# Reading a nanobody interface, one edit at a time

The target is a stress-induced morphogen from Pseudomonadota, or possibly one domain of it: MNINQARITRFESDLRSAFQVGHLHIEDESHLHAGHAGAASGGGHFKLTIVAPEFEGMTKVARHRAIYAALNSHFPDAIHALTILAYTPSESTH

The starting binder is a nanobody of 121 residues: QVQLVETGGGLVQPGGSLRLSCTASGFTVSDYNMNWVRQAPGKGLEWLSSISPGSDTTTYADSVKGRFTISRDNAKNTLYLQMNSLQPDDTAVYFCARNDGPSPYEATMYWGQGTQVTVSS

Folding the sequences together gives this model.
Amino acid sequence: MNINQARITRFESDLRSAFQVGHLHIEDESHLHAGHAGAASGGGHFKLTIVAPEFEGMTKVARHRAIYAALNSHFPDAIHALTILAYTPSESTH
Amino acid sequence: QVQLVETGGGLVQPGGSLRLSCTASGFTVSDYNMNWVRQAPGKGLEWLSSISPGSDTTTYADSVKGRFTISRDNAKNTLYLQMNSLQPDDTAVYFCARNDGPSPYEATMYWGQGTQVTVSS
Repeated sequence: MNINQARITRFESDLRSAFQVGHLHIEDESHLHAGHAGAASGGGHFKLTIVAPEFEGMTKVARHRAIYAALNSHFPDAIHALTILAYTPSESTH
Repeated sequence: QVQLVETGGGLVQPGGSLRLSCTASGFTVSDYNMNWVRQAPGKGLEWLSSISPGSDTTTYADSVKGRFTISRDNAKNTLYLQMNSLQPDDTAVYFCARNDGPSPYEATMYWGQGTQVTVSS
């Protein structure tokens, strides 16, 4: 089993518990950094796209901090790098 | 290729001081917004301090203002956190993090493995 696939399942569960998610997609981008510290340290590189109404009225920094609060149990072991695209429903074009 | 390694943690008595170091590989520390973040046992991440590219602007959480100082040494490609007047509730794992984002809606954070600080009598 790919450990990062299991991690993504856990991340999704935590994010859906914290937010009324309209859209949620998490990619494992660790393969784009082959031989990098993520493989050595055990942490992965992930790209997270999330649409949630809780972000209304929040700055970019506030949205990202709320997402990290939802994922805090996964530090330091699971996440070496995280790219976040966080939108309100009104900002979403999907 | 991006690595951040925190050192300088340890056991210290209340009222003591420590200086944490974050040595960067694969990038130049002065080119990015750099951050210190801590996680106390059983708690969430607490964003402590940041320093802008070029050392023009620093920020601090209210909980550490006047006690903690962020700085960097460009010759050593190293970020520092000077921690003074430490108290037991400063006990945590301390992380160094690089923040980069190509747009207002997208940001990438790279994280070190953290260093443990324990404040106990």

The site combines target strands, notably the stretch from A81 to Y87, with a helical surface carrying K60, H64, R65, Y68 and N72, and loop residues such as F75, P76 and H80. Numbering runs sequentially along each chain and follows no antibody scheme.

The nanobody lays its third variable loop, CDR3, along the target's strand. Binder A107, M109 and W111 form backbone hydrogen bonds with the backbone of target I84, L82 and H80, respectively. The binder's framework takes part too: L45 rests against target Y68 and F75, W47 against target R65 and Y68, and F95 against target P76, while binder Q39 hydrogen-bonds to the backbone of target N72.

Nobody has measured binding here; every structure and outcome is a computed prediction. Each round makes one edit to the best binder so far, the incumbent, and is judged against it.

## Round 1: M109->F

Q: Is the M109->F variant a stronger or a weaker candidate for binding the target?

A: Far weaker, by prediction. In CDR3, M109 leans on target Y68 while its backbone pairs with target L82. With phenylalanine there, the binder cannot be placed reliably on the target, so we have no new contacts to inspect. A plausible inference is that a broad, rigid ring does not fit where a flexible, nonaromatic side chain does. The starting design remains the incumbent.

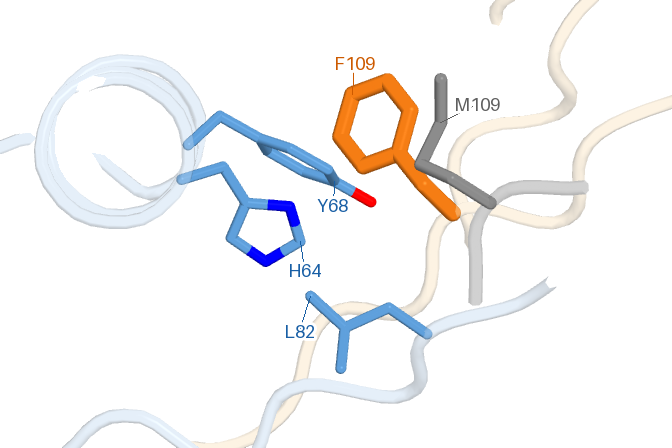
Binder edit M109->F, with the old side chain in gray, the new one in orange, and target H64, Y68 and L82 in blue. Only one of the repeated predictions is pictured each time, with dashes for its possible hydrogen bonds; the text counts only contacts that most of the models share.

## Round 2: P102->E

Q: Hypothetically, does P102->E make this nanobody worse at binding the target or better?

A: Better, as modelled. Neither proline nor glutamate at this CDR3 position keeps a consistent contact with the target, so the contacts do not explain the gain. Removing proline may free the loop's backbone, or negative charge may suit a loop that passes target K60. P102->E is carried forward.

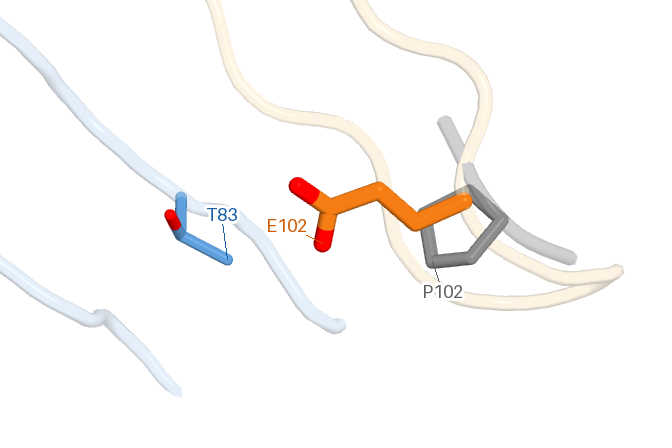
Binder edit P102->E, shown with target T83.

## Round 3: Y110->L

Q: Is it true that Y110->L leaves binding unaffected?

A: No, predicted binding drops sharply. In the incumbent, this CDR3 tyrosine lies against target H45 and A81. Leucine touches target H80 instead, and the backbone hydrogen bond from binder V2 to that histidine disappears. Hydrophobic character alone seems insufficient here, perhaps because a branched side chain cannot cover the surface that a flat ring does. Y110 stays.

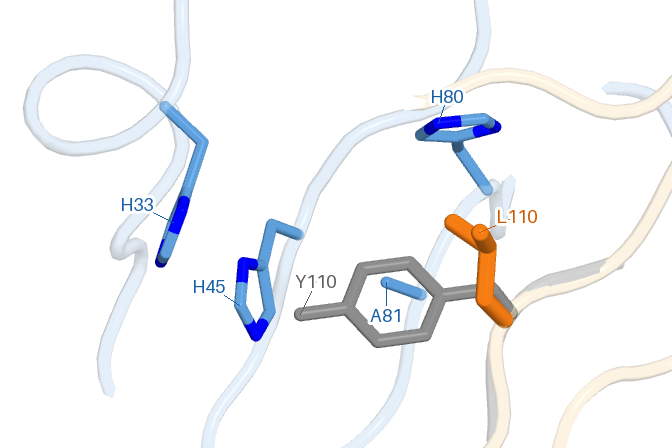
Binder edit Y110->L among target H33, H45, H80 and A81.

## Round 4: T108->N

Q: What happens to binding in the T108->N variant?

A: It is expected to go down a long way. T108 sits in the paired stretch of CDR3, where it both hydrogen-bonds to target T83 and nestles against it. The asparagine variant yields no dependable model of the complex. Asparagine can form hydrogen bonds too, but it lacks threonine's branching at the beta carbon, which favors an extended backbone and may be what matters. The incumbent keeps T108.

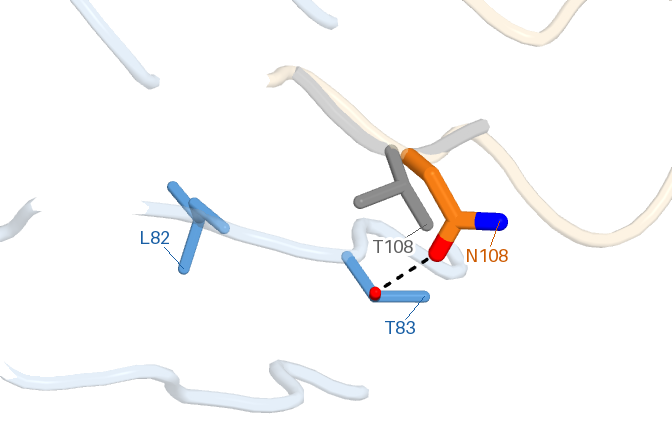
Binder edit T108->N beside target L82 and T83.

## Round 5: T108->Y

Q: Is binding preserved in the T108->Y variant?

A: No, it is predicted to be greatly reduced. Tyrosine retains a hydroxyl, but carries it at the far end of a large ring, and how this variant would sit on the target is unresolved. It probably cannot reproduce threonine's close bonding and packing with target T83. The edit is set aside.

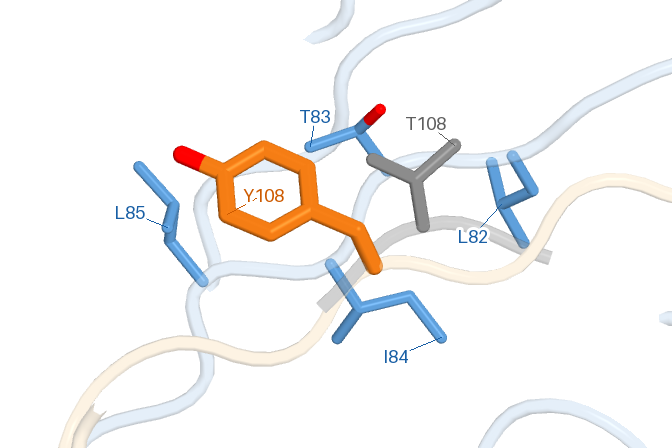
Binder edit T108->Y alongside target L82, T83, I84 and L85.

## Round 6: S103->D

Q: Does S103->D tighten or loosen the grip on the target?

A: Neither, in the prediction. This CDR3 serine hydrogen-bonds to target K60 through its backbone, and aspartate keeps that bond. A contact made by the main chain can survive a change of side chain, which likely accounts for the tie. The incumbent retains S103.

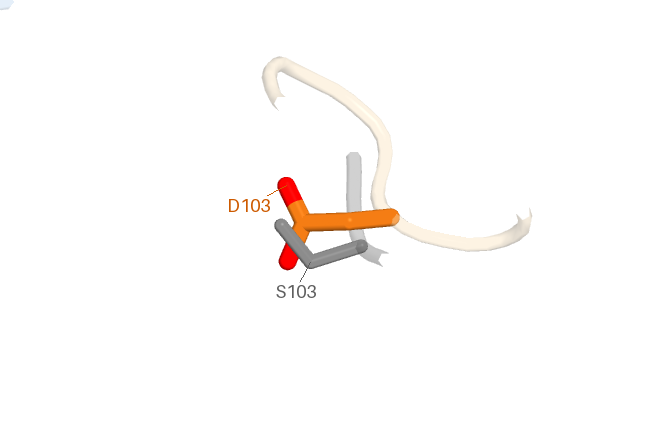
Binder edit S103->D, with no target residue near enough to be drawn.

## Round 7: Y110->S

Q: Does Y110->S give a stronger or a weaker candidate?

A: A much weaker one, as computed. Serine offers a hydroxyl without the ring that lies on target H45 and A81, and no convincing arrangement of the two proteins emerges. Such a short, polar side chain presumably leaves that patch uncovered. The incumbent is unchanged.

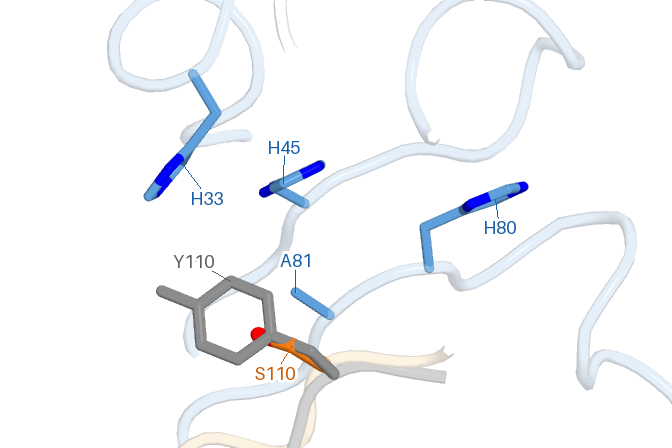
Binder edit Y110->S, shown with target H33, H45, H80 and A81.

## Round 8: Y105->E

Q: Suppose we make Y105->E: is the nanobody worse at binding or better?

A: Worse, according to the prediction. In the incumbent's CDR3, Y105 rests against target Y87 and E91. Glutamate keeps only the contact with Y87, and a new contact between binder Q1 and target H36 does not make up the difference. The likely costs are the loss of aromatic surface and the arrival of a negative charge near the acidic target E91. Y105 stays.

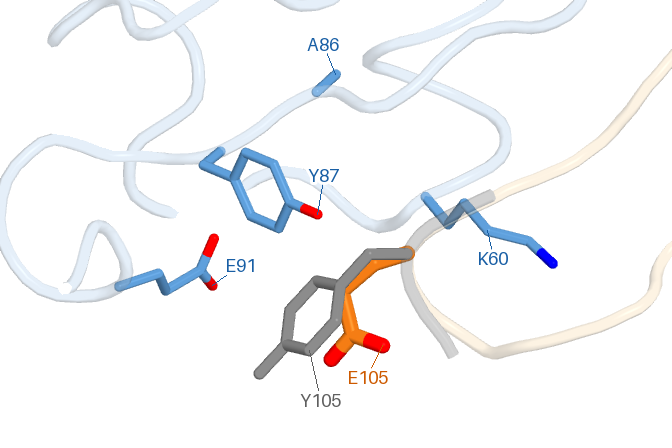
Binder edit Y105->E near target K60, A86, Y87 and E91.

## Round 9: Y110->A

Q: Is it true that binding is indifferent to Y110->A?

A: No, modelled binding falls steeply. Alanine cuts the side chain that meets target H45 and A81 back to a methyl group, and the binder's placement becomes uncertain. Leucine, serine and alanine all fare badly, which suggests that this position needs tyrosine's size and flat shape. We keep the incumbent.

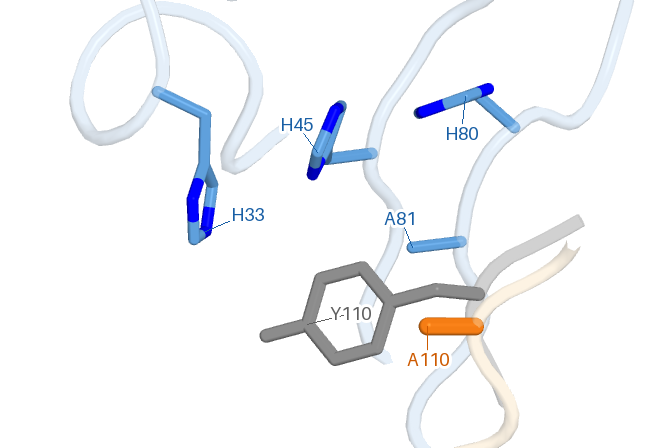
Binder edit Y110->A among target H33, H45, H80 and A81.

## Round 10: M109->L

Q: What happens to binding with M109->L?

A: It is predicted to stay put. Like methionine, leucine touches target Y68 and pairs its backbone with target L82. Set beside the phenylalanine result, this suggests room for a medium hydrophobic side chain but not for a bulky ring. With nothing gained, M109 remains.

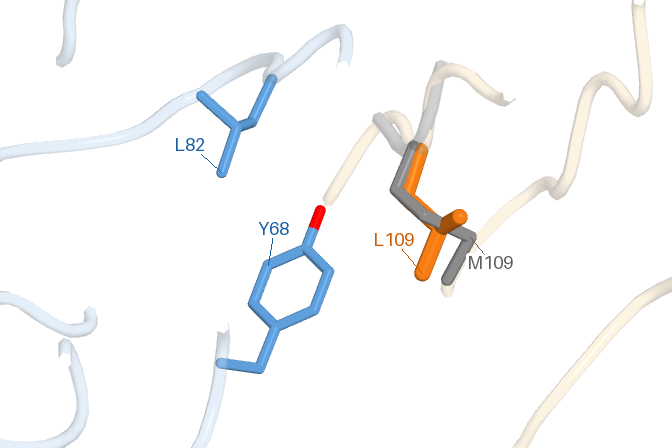
Binder edit M109->L beside target Y68 and L82.

## Round 11: T108->A

Q: Does the T108->A variant preserve binding?

A: No, computed binding is much reduced. Alanine lacks the hydroxyl and methyl branches that threonine presents to target T83, and the variant has no trustworthy bound structure. Crowding cannot explain this loss. With asparagine, tyrosine and alanine all faring poorly, threonine's particular combination of compact branching and hydrogen bonding appears to be the requirement. T108 stays.

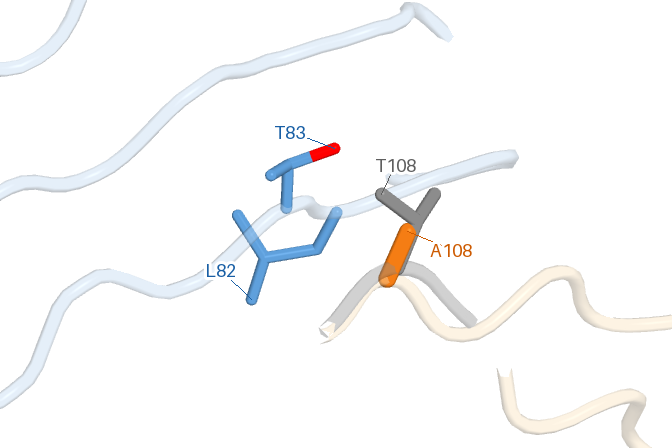
Binder edit T108->A, shown with target L82 and T83.

## Round 12: N33->E

Q: Does N33->E tighten the hold on the target or loosen it?

A: It tightens the predicted hold. Position 33 lies in the binder's first variable loop, CDR1, where neither asparagine nor glutamate touches the target persistently. The contacts therefore offer no explanation, and an effect on loop shape or long-range charge attraction is only a guess. N33->E joins P102->E in the incumbent.

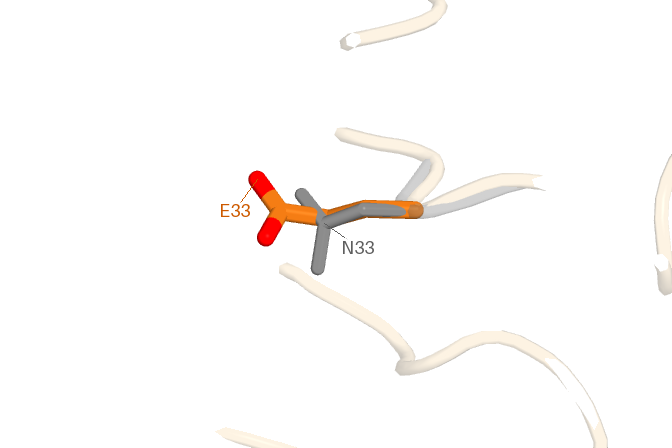
Binder edit N33->E, with no target residue close enough to appear.

## Round 13: E106->D

Q: Is the E106->D variant a stronger or a weaker candidate?

A: Far weaker in the model, although the charge is the same. In CDR3, E106 lies across target T83 and L85, and its backbone hydrogen-bonds to target K60. Aspartate keeps the L85 and K60 contacts but loses T83, and neighboring binder Y105 loses the backbone hydrogen bond it makes to target H64 in the incumbent. One reading is that the shorter side chain holds its carboxylate awkwardly close to the main chain and disturbs the loop. The incumbent keeps E106.

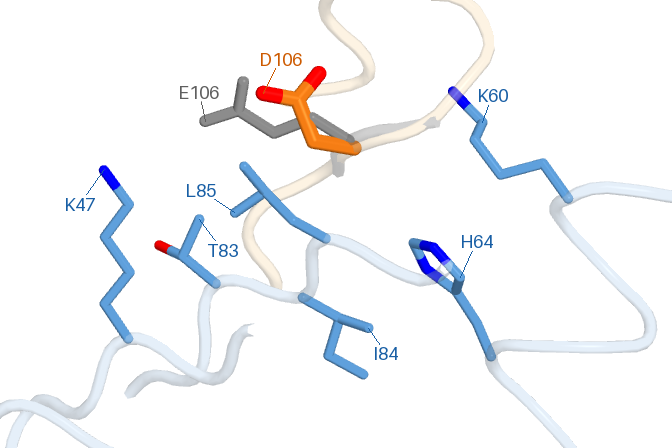
Binder edit E106->D among target K47, K60, H64, T83, I84 and L85.

## Round 14: G101->D

Q: Hypothetically, is binding worse or better after G101->D?

A: Better, by prediction. This CDR3 glycine only grazes target K60, whereas aspartate forms a salt bridge with it. Elsewhere, binder Q1 gains a contact with target G35, binder Y110 regains one with target H45, and binder M109 loses its packing against target Y68. The new pairing of opposite charges is the most direct explanation, though these other shifts may contribute. G101->D is carried forward with N33->E and P102->E.

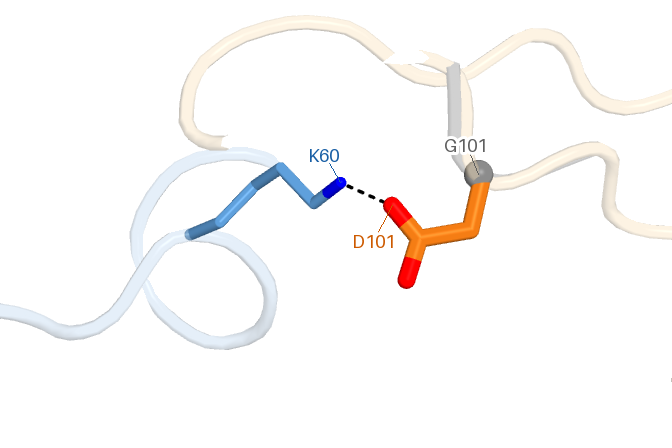
Binder edit G101->D beside target K60.

## Round 15: Y105->F

Q: Is it true that Y105->F leaves binding as it is?

A: Yes, predicted binding is essentially unaffected. Phenylalanine keeps the packing against target Y87 and E91, along with the backbone hydrogen bonds to target H64 and A86. Binder Q1 loses touch with target G35, and binder W111 loses a backbone hydrogen bond to target H80, at no evident cost. Taken with the glutamate result, this implies that the ring matters and its hydroxyl is dispensable. The incumbent retains Y105.

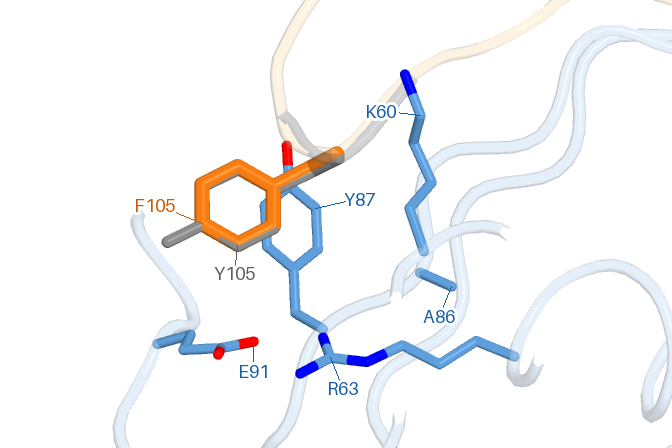
Binder edit Y105->F near target K60, R63, A86, Y87 and E91.

## Round 16: E106->G

Q: What becomes of binding in the E106->G variant?

A: It is expected to stay about level. Glycine gives up the packing against target T83 and L85 but keeps the backbone hydrogen bond to target K60. If the whole side chain can go, lost packing is unlikely to explain aspartate's large penalty. More probably, aspartate introduces something unfavorable of its own. E106 stays.

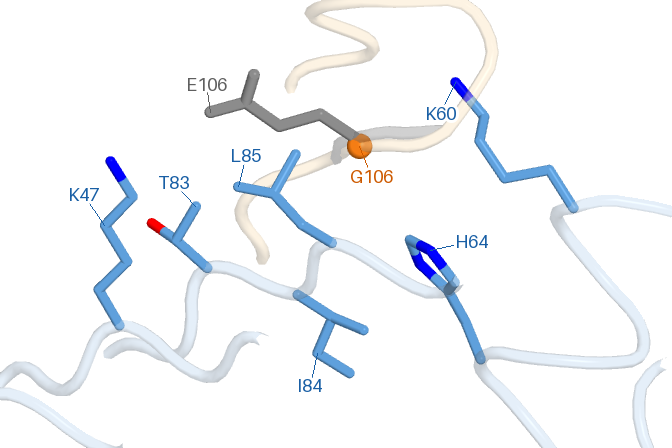
Binder edit E106->G, shown with target K47, K60, H64, T83, I84 and L85.

## The resulting design

The best design of the series carries N33->E, G101->D and P102->E. It is predicted to bind far better than the start, and its interface is modelled with confidence.

Its sequence is: QVQLVETGGGLVQPGGSLRLSCTASGFTVSDYEMNWVRQAPGKGLEWLSSISPGSDTTTYADSVKGRFTISRDNAKNTLYLQMNSLQPDDTAVYFCARNDDESPYEATMYWGQGTQVTVSS

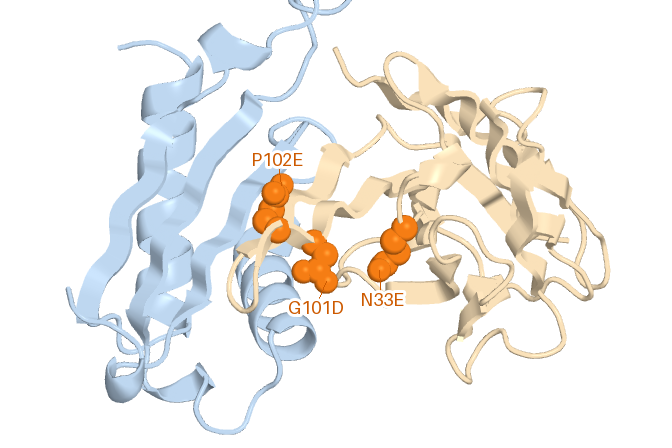
The whole complex, with the target in pale blue, the binder in pale orange, and the side chains from N33->E, G101->D and P102->E as orange spheres.

## What this target wants from a binder

The predictions favor a CDR3 that pairs backbone to backbone with the target, using binder positions 105, 107, 109 and 111 against target A86, I84, L82 and H80. Beside it, binder L45, W47, F95 and W111 cover the patch around target Y68, F75 and P76, although no round tests those side chains.

Within the paired stretch, the predictions favor threonine at binder 108 against target T83, and tyrosine at binder 110 against target H45 and A81. Every replacement tried at either position carries a large computed cost. Binder 105 does well with an aromatic ring, tyrosine or phenylalanine, and binder 109 with methionine or leucine.

Acidic side chains are favored only in particular places. Aspartate at binder 101 pairs with target K60, and glutamates at binder 33 and 102 help without any lasting contact. Binder 103 accepts serine or aspartate and binder 106 accepts glutamate or glycine, each keeping a backbone bond to target K60.

The predictions argue against giving up binder T108 or Y110, and against phenylalanine at 109, glutamate at 105 and aspartate at 106.